Scientist: The binder covers a stretch of loop near the N-terminus of a luciferase domain-containing protein from Streptomycetaceae.

The target sequence: MTSPKRSGHPPLVSTDLPVEQLTQSAPVPLQERLRLAFAGLPGVQLGPSFVCVPGTRAGHLAPTVAHGPLEAFLAGTEFGHLHPPYDGSVHLMLPGPVAGRVVADGWGEPAQPPGSVLVYGPRDDEEAETVRELVLASYRFACGDDVPAPEGAAAPDGGDAARIVSAM

The starting minibinder, 77 residues long: SEARPRRRLQALIAAFRRYLARGEEISDDDMRAFEQNYDSLRARASDEASRRVVQEAAEVRRAYREQQERNRRRRRR

The two are predicted to dock like this:
């Protein structure tokens, strides 16, 4: 995906758990646009996160379509989540090259587990479209539709280490 | 409840203190977010924990303003 770089300074993010975006928070209408994007994906049910704080809106993929690799999921079939409205950021599992590009272009920062990204909440309509495209990329990864070969960013290790997830 | 707004302002204070310790500037947008969270908690503070955090935020605000003034003089513009 070739998208523009995020403009301006990166937002402040807390260093202690739970990690949250502290500044440049997404306006509520844009957060709702992202929530609807999650909810509208075939086979996705929104619900509480297995791994993050109350108020998180997590995308859970129906088992019949959750054909992605283990690293496409945070826990169970949860492939990503929208943090509570006071935060507005999005936690996504992404293929390694995509995750690397998102960080390099300033759209987010590395998160736990390795290979996931904390995607900063969008500030306007153009950024909201970029973040929506990342949600779709995560969804396709979880469905097994787009599993690109790693190109330079290290993929997460398989097995038990890849399943350790920080509270978000 | 005051707990969520209190924790958020505490995290902002910690982040701003790191910038202050390095002599670094904070963007106008981030400063605005700090001010908004400060005003919000100050308006609703009803217990000692929240009032203490409001006082800490006020101290950080003053320290940052003093740093900005020093930086302006150093830049000579």
């Amino acid at each position: 995906m070739t998208s523009p770089k995020r403009s301006g300074h990166p937002p402040l993010v807390s260093t202690d758990l739970p990690v949250e975006q502290l500044t440049q928070s997404a306006p509520v209408p844009l957060q709702e646009r992202l929530r609807l994007a999650f909810a509208g994906l075939p086979g996705v049910q929104l619900g509480p996160s297995f791994v993050c704080v109350p108020g998180t809106r997590a995308g859970h993929l129906a088992p019949t379509v959750a054909h992605g690799p283990l690293e496409a999921f945070l826990a169970g079939t949860e492939f990503g989540h929208l943090h509570p409205p006071y935060d507005g950021s999005v936690h996504l599992m992404l293929p390694g090259p995509v995750a690397g590009r998102v960080v390099a272009d300033g759209w987010g920062e590395p998160a736990q587990p390795p290979g996931s990204v904390l995607v900063y909440g969008p500030r306007d309509d153009e950024e909201a479209e970029t973040v929506r495209e990342l949600v779709l990329a995560s969804y396709r990864f979880a469905c097994g539709d787009d599993v690109p070969a790693p190109e330079g960013a290290a993929a997460p290790d398989g097995g038990d280490a890849a399943r350790i997830v920080s509270a978000m | 409840s005051e707990a969520r707004p209190r924790r958020r302002l505490q995290a902002l204070i910690a982040a701003f203190r790191r910038y202050l310790a390095r002599g670094e500037e904070i963007s106008d947008d981030d400063m605005r977010a700090f001010e908004q969270n400060y005003d919000s908690l100050r308006a609703r503070a009803s217990d000692e924990a929240s009032r203490r955090v409001v006082q800490e935020a006020a101290e950080v605000r003053r320290a940052y303003r003093e740093q900005q003034e020093r930086n302006r003089r150093r830049r000579r513009r």

How do they meet?

Colleague: On the binder's first helix, R4 and R8 form salt bridges with target E20, while hydrophobic side chains cover target L22 and L12. The second helix meets target T23. Every structure here, and every gain, loss or lack of change, is computed rather than measured.

Scientist: Each mutant is compared with the parent, the best design so far. What does R4A do?

Colleague: Computed binding goes down. Alanine loses the salt bridge to target E20 and the contact with target Y86. Binder R7 and R8 pick up those partners, apparently without fully compensating.

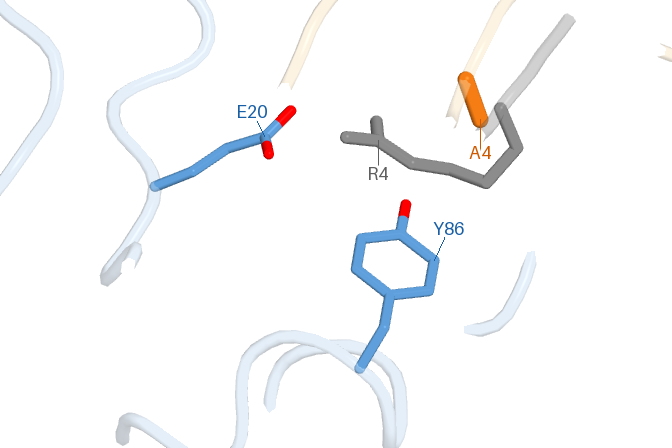
R4A beside target E20 and Y86, with the old side chain gray, the new one orange and target residues blue. Here and below, any dashes link polar atoms that lie close in one sampled model; the text goes by what most predictions agree on, which may be fewer bonds.

Scientist: What about R4F, A11E and A15F together, all on the first helix?

Colleague: Predicted binding is essentially unchanged. Binder F15 covers target L12, V13 and L22, but F4 loses the salt bridge and E11 puts negative charge near target D16. Gains and losses may cancel.

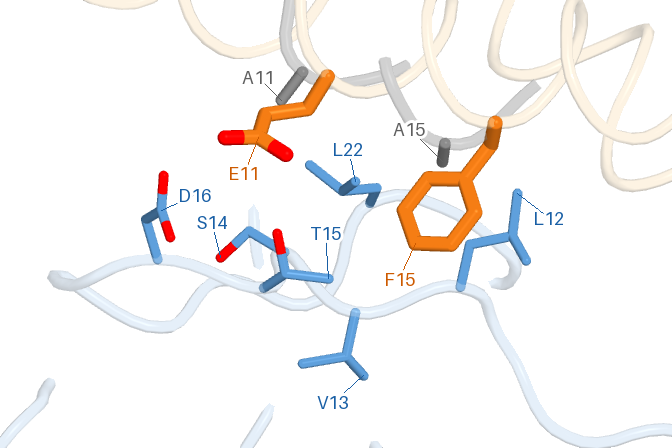
A11E and A15F with target L12, V13, D16 and L22.

Scientist: And R8H, with D30T and A33V on the second helix?

Colleague: Predicted affinity falls sharply, and the binder has no reliable placement. In the parent, R8 hydrogen-bonds to the backbone of target Q21, L22 and Y86, while D30 and A33 meet target T23. No single mutation can take the blame.

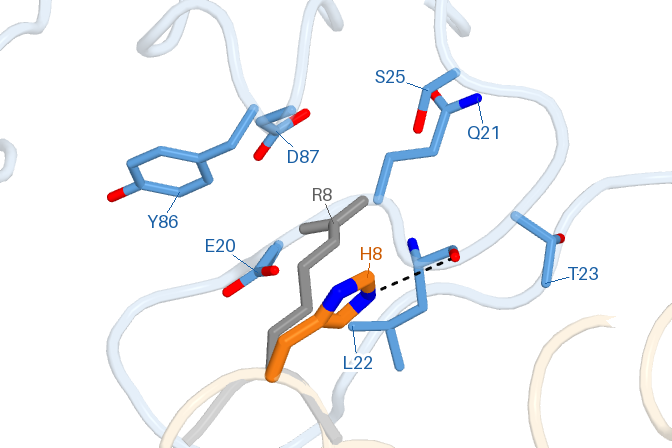
R8H among target E20, Q21, L22 and Y86.

Scientist: Farther along the first helix, what does R18H do?

Colleague: It is predicted to weaken binding greatly, leaving the arrangement uncertain. Binder R18 only grazes target V13 and T15 in the parent, so its contacts don't explain a loss this large.

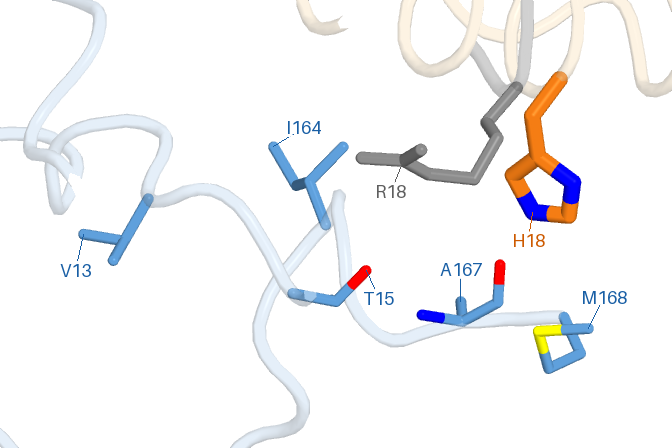
R18H near target V13 and T15.

Scientist: How does R4N fare?

Colleague: Computed binding holds about level. Asparagine gives up target E20 and Y86, while binder R7 pairs with the former and binder A3 and R8 rest against the latter. Neighbours may compensate, though similar help doesn't rescue alanine.

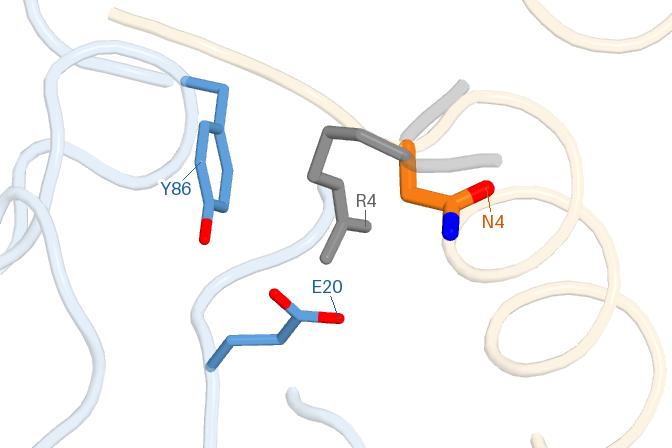
R4N beside target E20 and Y86.

Scientist: What about Y19W, a larger ring on the first helix?

Colleague: Predicted binding is reduced. Tyrosine lies against target L12, whereas tryptophan finds no lasting contact. Binder A15 gains a contact, but R8, A11 and F16 lose interactions, suggesting that the bulk disturbs the helix's fit.

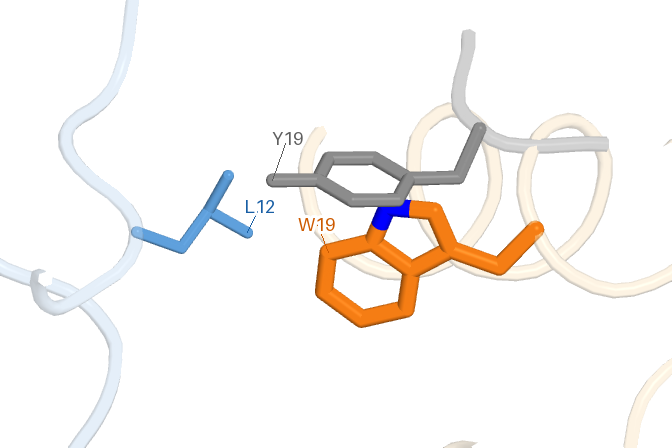
Y19W near target L12.

Scientist: And R4Y?

Colleague: Predicted affinity falls. Tyrosine stays against target Y86 but trades the salt bridge with target E20 for a hydrogen bond, and no new charge pair forms in its place.

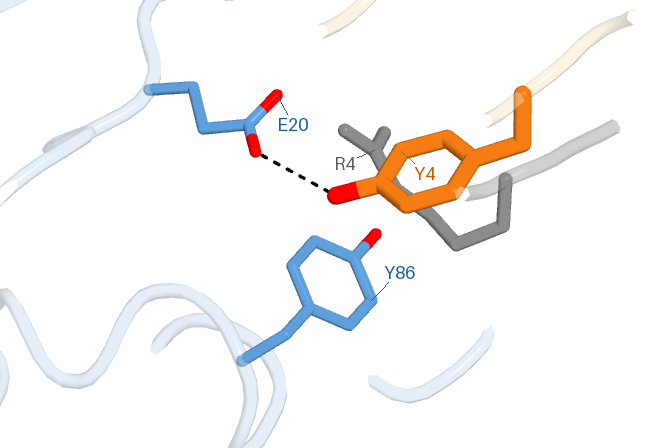
R4Y with target E20 and Y86.

Scientist: What happens with R4H?

Colleague: Predicted binding stays about the same. Histidine makes the same kinds of contact as tyrosine, but here binder R7 also pairs with target E20. That happens with alanine too, so the contacts don't neatly sort these substitutions.

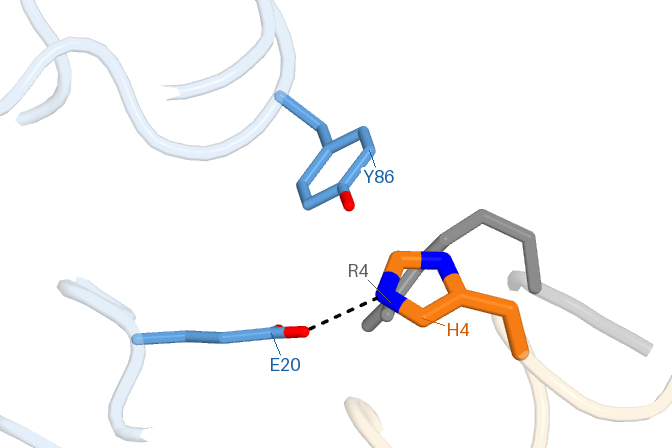
R4H with target E20 and Y86.

Scientist: What does R8N do on its own?

Colleague: Computed binding goes down steeply, with no dependable bound structure. Asparagine is short and neutral, so it probably cannot both engage target E20 and reach the backbone groups that arginine holds.

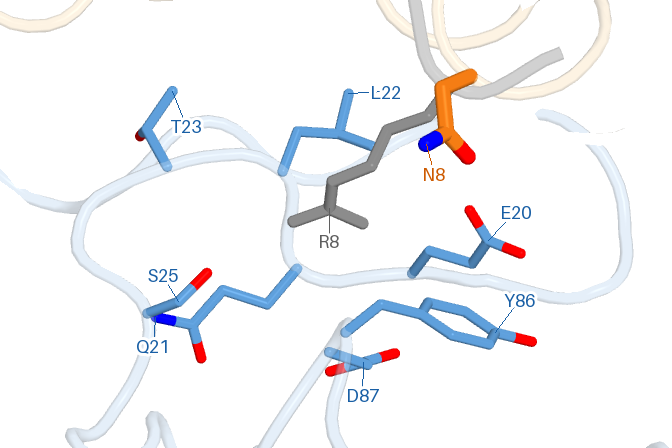
R8N among target E20, Q21, L22, S25 and Y86.

Scientist: And D29N, on the second helix?

Colleague: Predicted affinity falls a long way, and the binder's position becomes uncertain. Binder D29 has no persistent target contact in the parent, so the contacts offer no explanation.

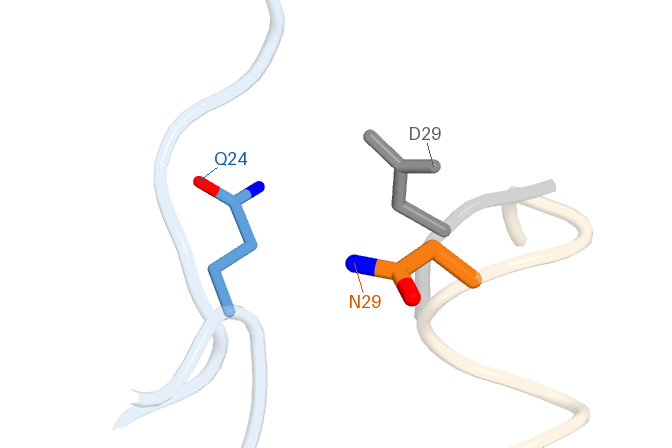
D29N near target Q24.

Scientist: How does Y19V fare?

Colleague: Computed binding goes up greatly, and this mutant becomes the parent. Valine only brushes target L12, but binder A15 now settles against that leucine, and binder R8 against target Y86. Taken with the tryptophan result, this suggests that less bulk lets the helix sit better.

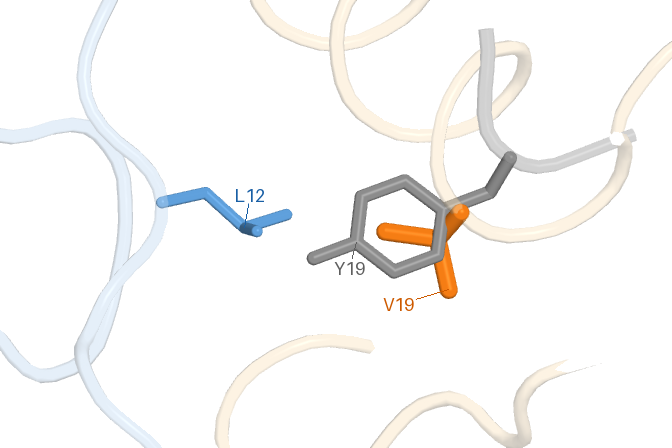
Y19V near target L12.

Scientist: What does R4Y do in this parent?

Colleague: It is again predicted to weaken binding. Arginine and tyrosine both lean on target Y86 here, and binder R18 gains contact with target T15, so the contacts don't account for the drop.

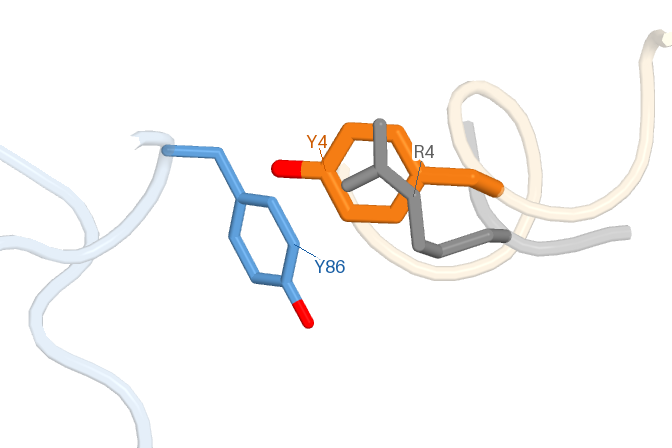
R4Y beside target Y86.

Scientist: And A14G, in the first helix?

Colleague: Predicted affinity hardly moves, so the parent stays. Neither residue keeps a contact with the target, although binder R18 comes to lie against target T15.

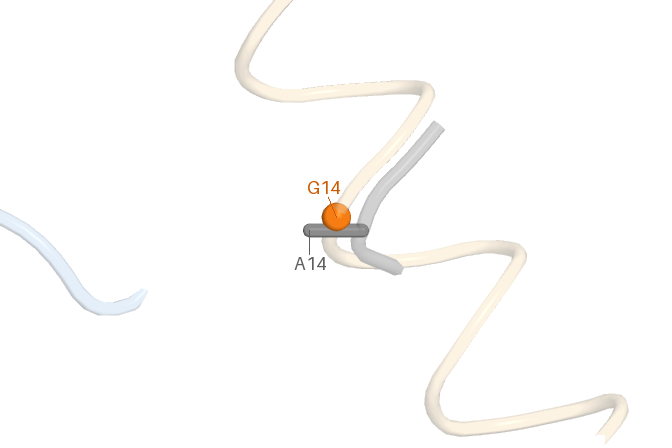
A14G, with no target residue close enough to be drawn.

Scientist: What about A11K?

Colleague: Predicted affinity rises, and the mutation is carried forward. Alanine touches only target L22. Lysine keeps that contact, extends along target S14 and E20, forms a salt bridge with target D16 and hydrogen-bonds to the backbone of target D16 and P18. A long, positive side chain plausibly suits this acidic stretch. Binder R18 also gains a hydrogen bond to target T15.

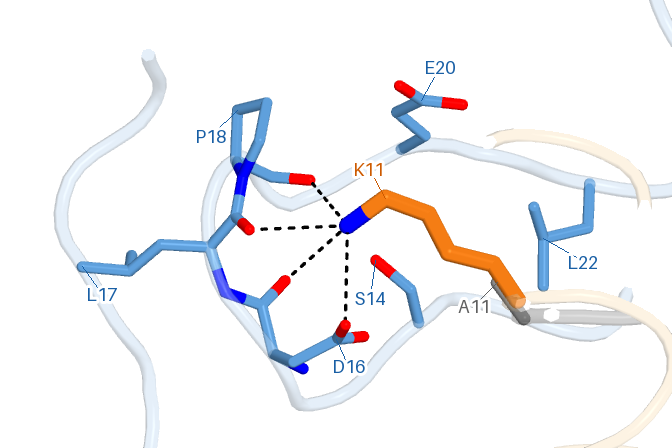
A11K among target S14, D16, P18, E20 and L22.

Scientist: What does A33V do alone?

Colleague: Predicted binding is about unchanged, and the mutation isn't kept. Both side chains rest on target T23. Binder R4 gains a hydrogen bond to target Y86, while binder A15 and D30 lose touch with target L12.

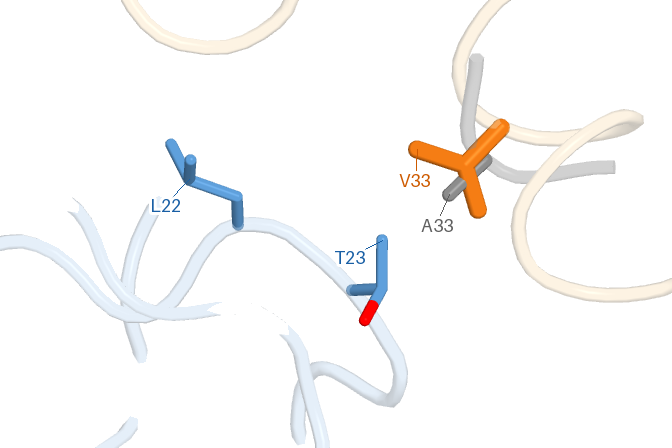
A33V beside target L22 and T23.

Scientist: How about R8E, L12R and A33K together?

Colleague: Predicted binding is greatly reduced, with no trustworthy placement. R8E reverses the charge facing target E20, L12R puts a charge where leucine meets target L22, and A33K adds bulk near target T23. Any could contribute, though R8N already shows how sensitive binder position 8 is.

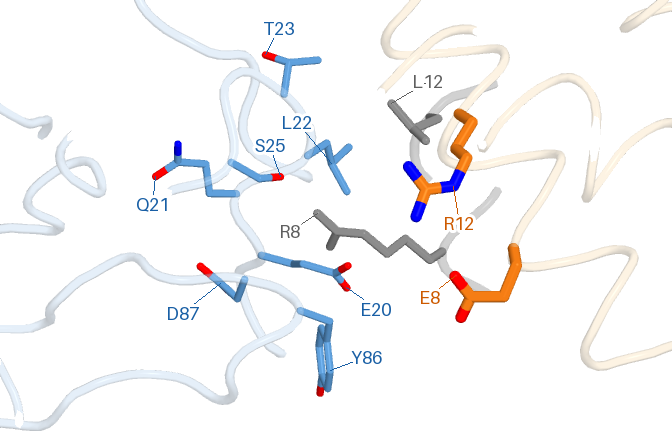
R8E and L12R with target E20, L22, T23 and Y86.

Scientist: And L12A, A15R and R18K?

Colleague: Computed binding goes far down, and the bound arrangement is unclear. In the parent, these positions meet target L22, L12 and T15, respectively. Lost hydrophobic contact, crowding or a lost hydrogen bond could each matter, but their effects aren't separated.

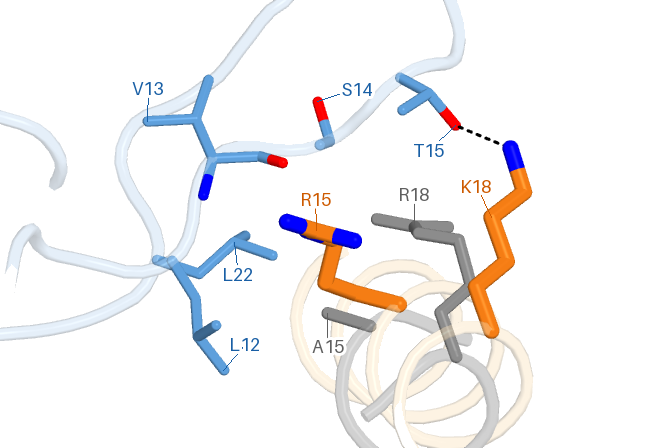
A15R and R18K with target L12, T15 and L22.

Scientist: What about A14G and F16V, with E69A on the third helix?

Colleague: Together they are predicted to strengthen binding, and all three are kept. Binder V16 retains phenylalanine's contact with target L12, G14 skims target T15, and position 69 has no lasting target contact either way. Binder R18 gains a salt bridge to E109 on a target strand, and binder loop residues I26 and S27 meet target L12 and H9. Meanwhile, binder R4 leaves target Y86, and binder R8 loses its bonds to target E20 and Q21. A14G alone is neutral in an earlier parent, and the credit here can't be assigned.

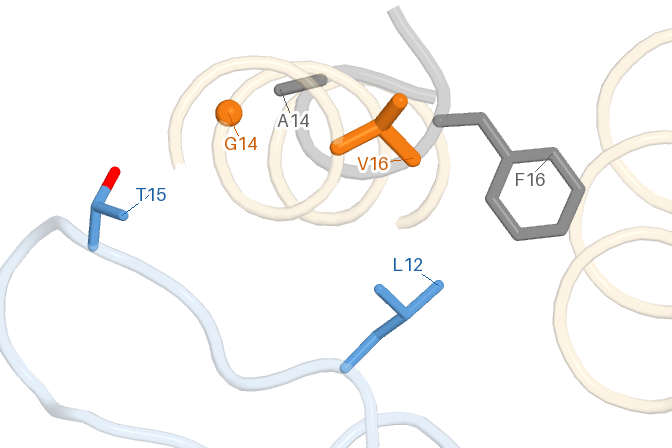
F16V and A14G with target L12 and T15.

Scientist: Which design is best overall?

Colleague: That last mutant, carrying A11K, A14G, F16V, Y19V and E69A. Its predicted binding is greatly improved over the start, and its interface is modelled with confidence.

Its sequence: SEARPRRRLQKLIGAVRRVLARGEEISDDDMRAFEQNYDSLRARASDEASRRVVQEAAEVRRAYREQQARNRRRRRR

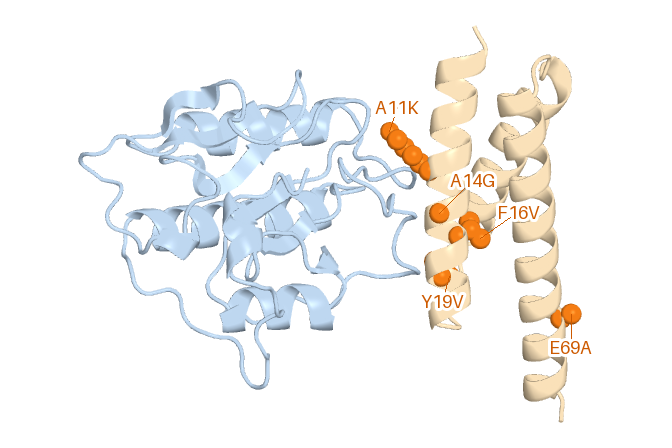
The final complex, with the target pale blue, the binder pale orange and side chains that differ from the start as orange spheres.

Scientist: So what does this target want from a binder?

Colleague: The predictions favor hydrophobic cover for its two loop leucines: binder A15, V16 and I26 around target L12, and binder L12 and the stem of K11 against target L22. At binder position 19, compact valine is preferred to tyrosine or tryptophan.

Around that patch they favor long, positive side chains: R8 bonding to the target backbone, K11 reaching target D16 or, in the final design, E20, and R18 reaching target T15 and E109. Binder D30 adds hydrogen bonds to target T23 and Q24.

Binder positions 14 and 33 tolerate the small changes tried, while position 4 accepts only some. The changes to avoid are swapping R8 or R18 for shorter residues, enlarging position 19, and replacing D29 with asparagine, which shows that a residue can matter to predicted binding without any steady contact.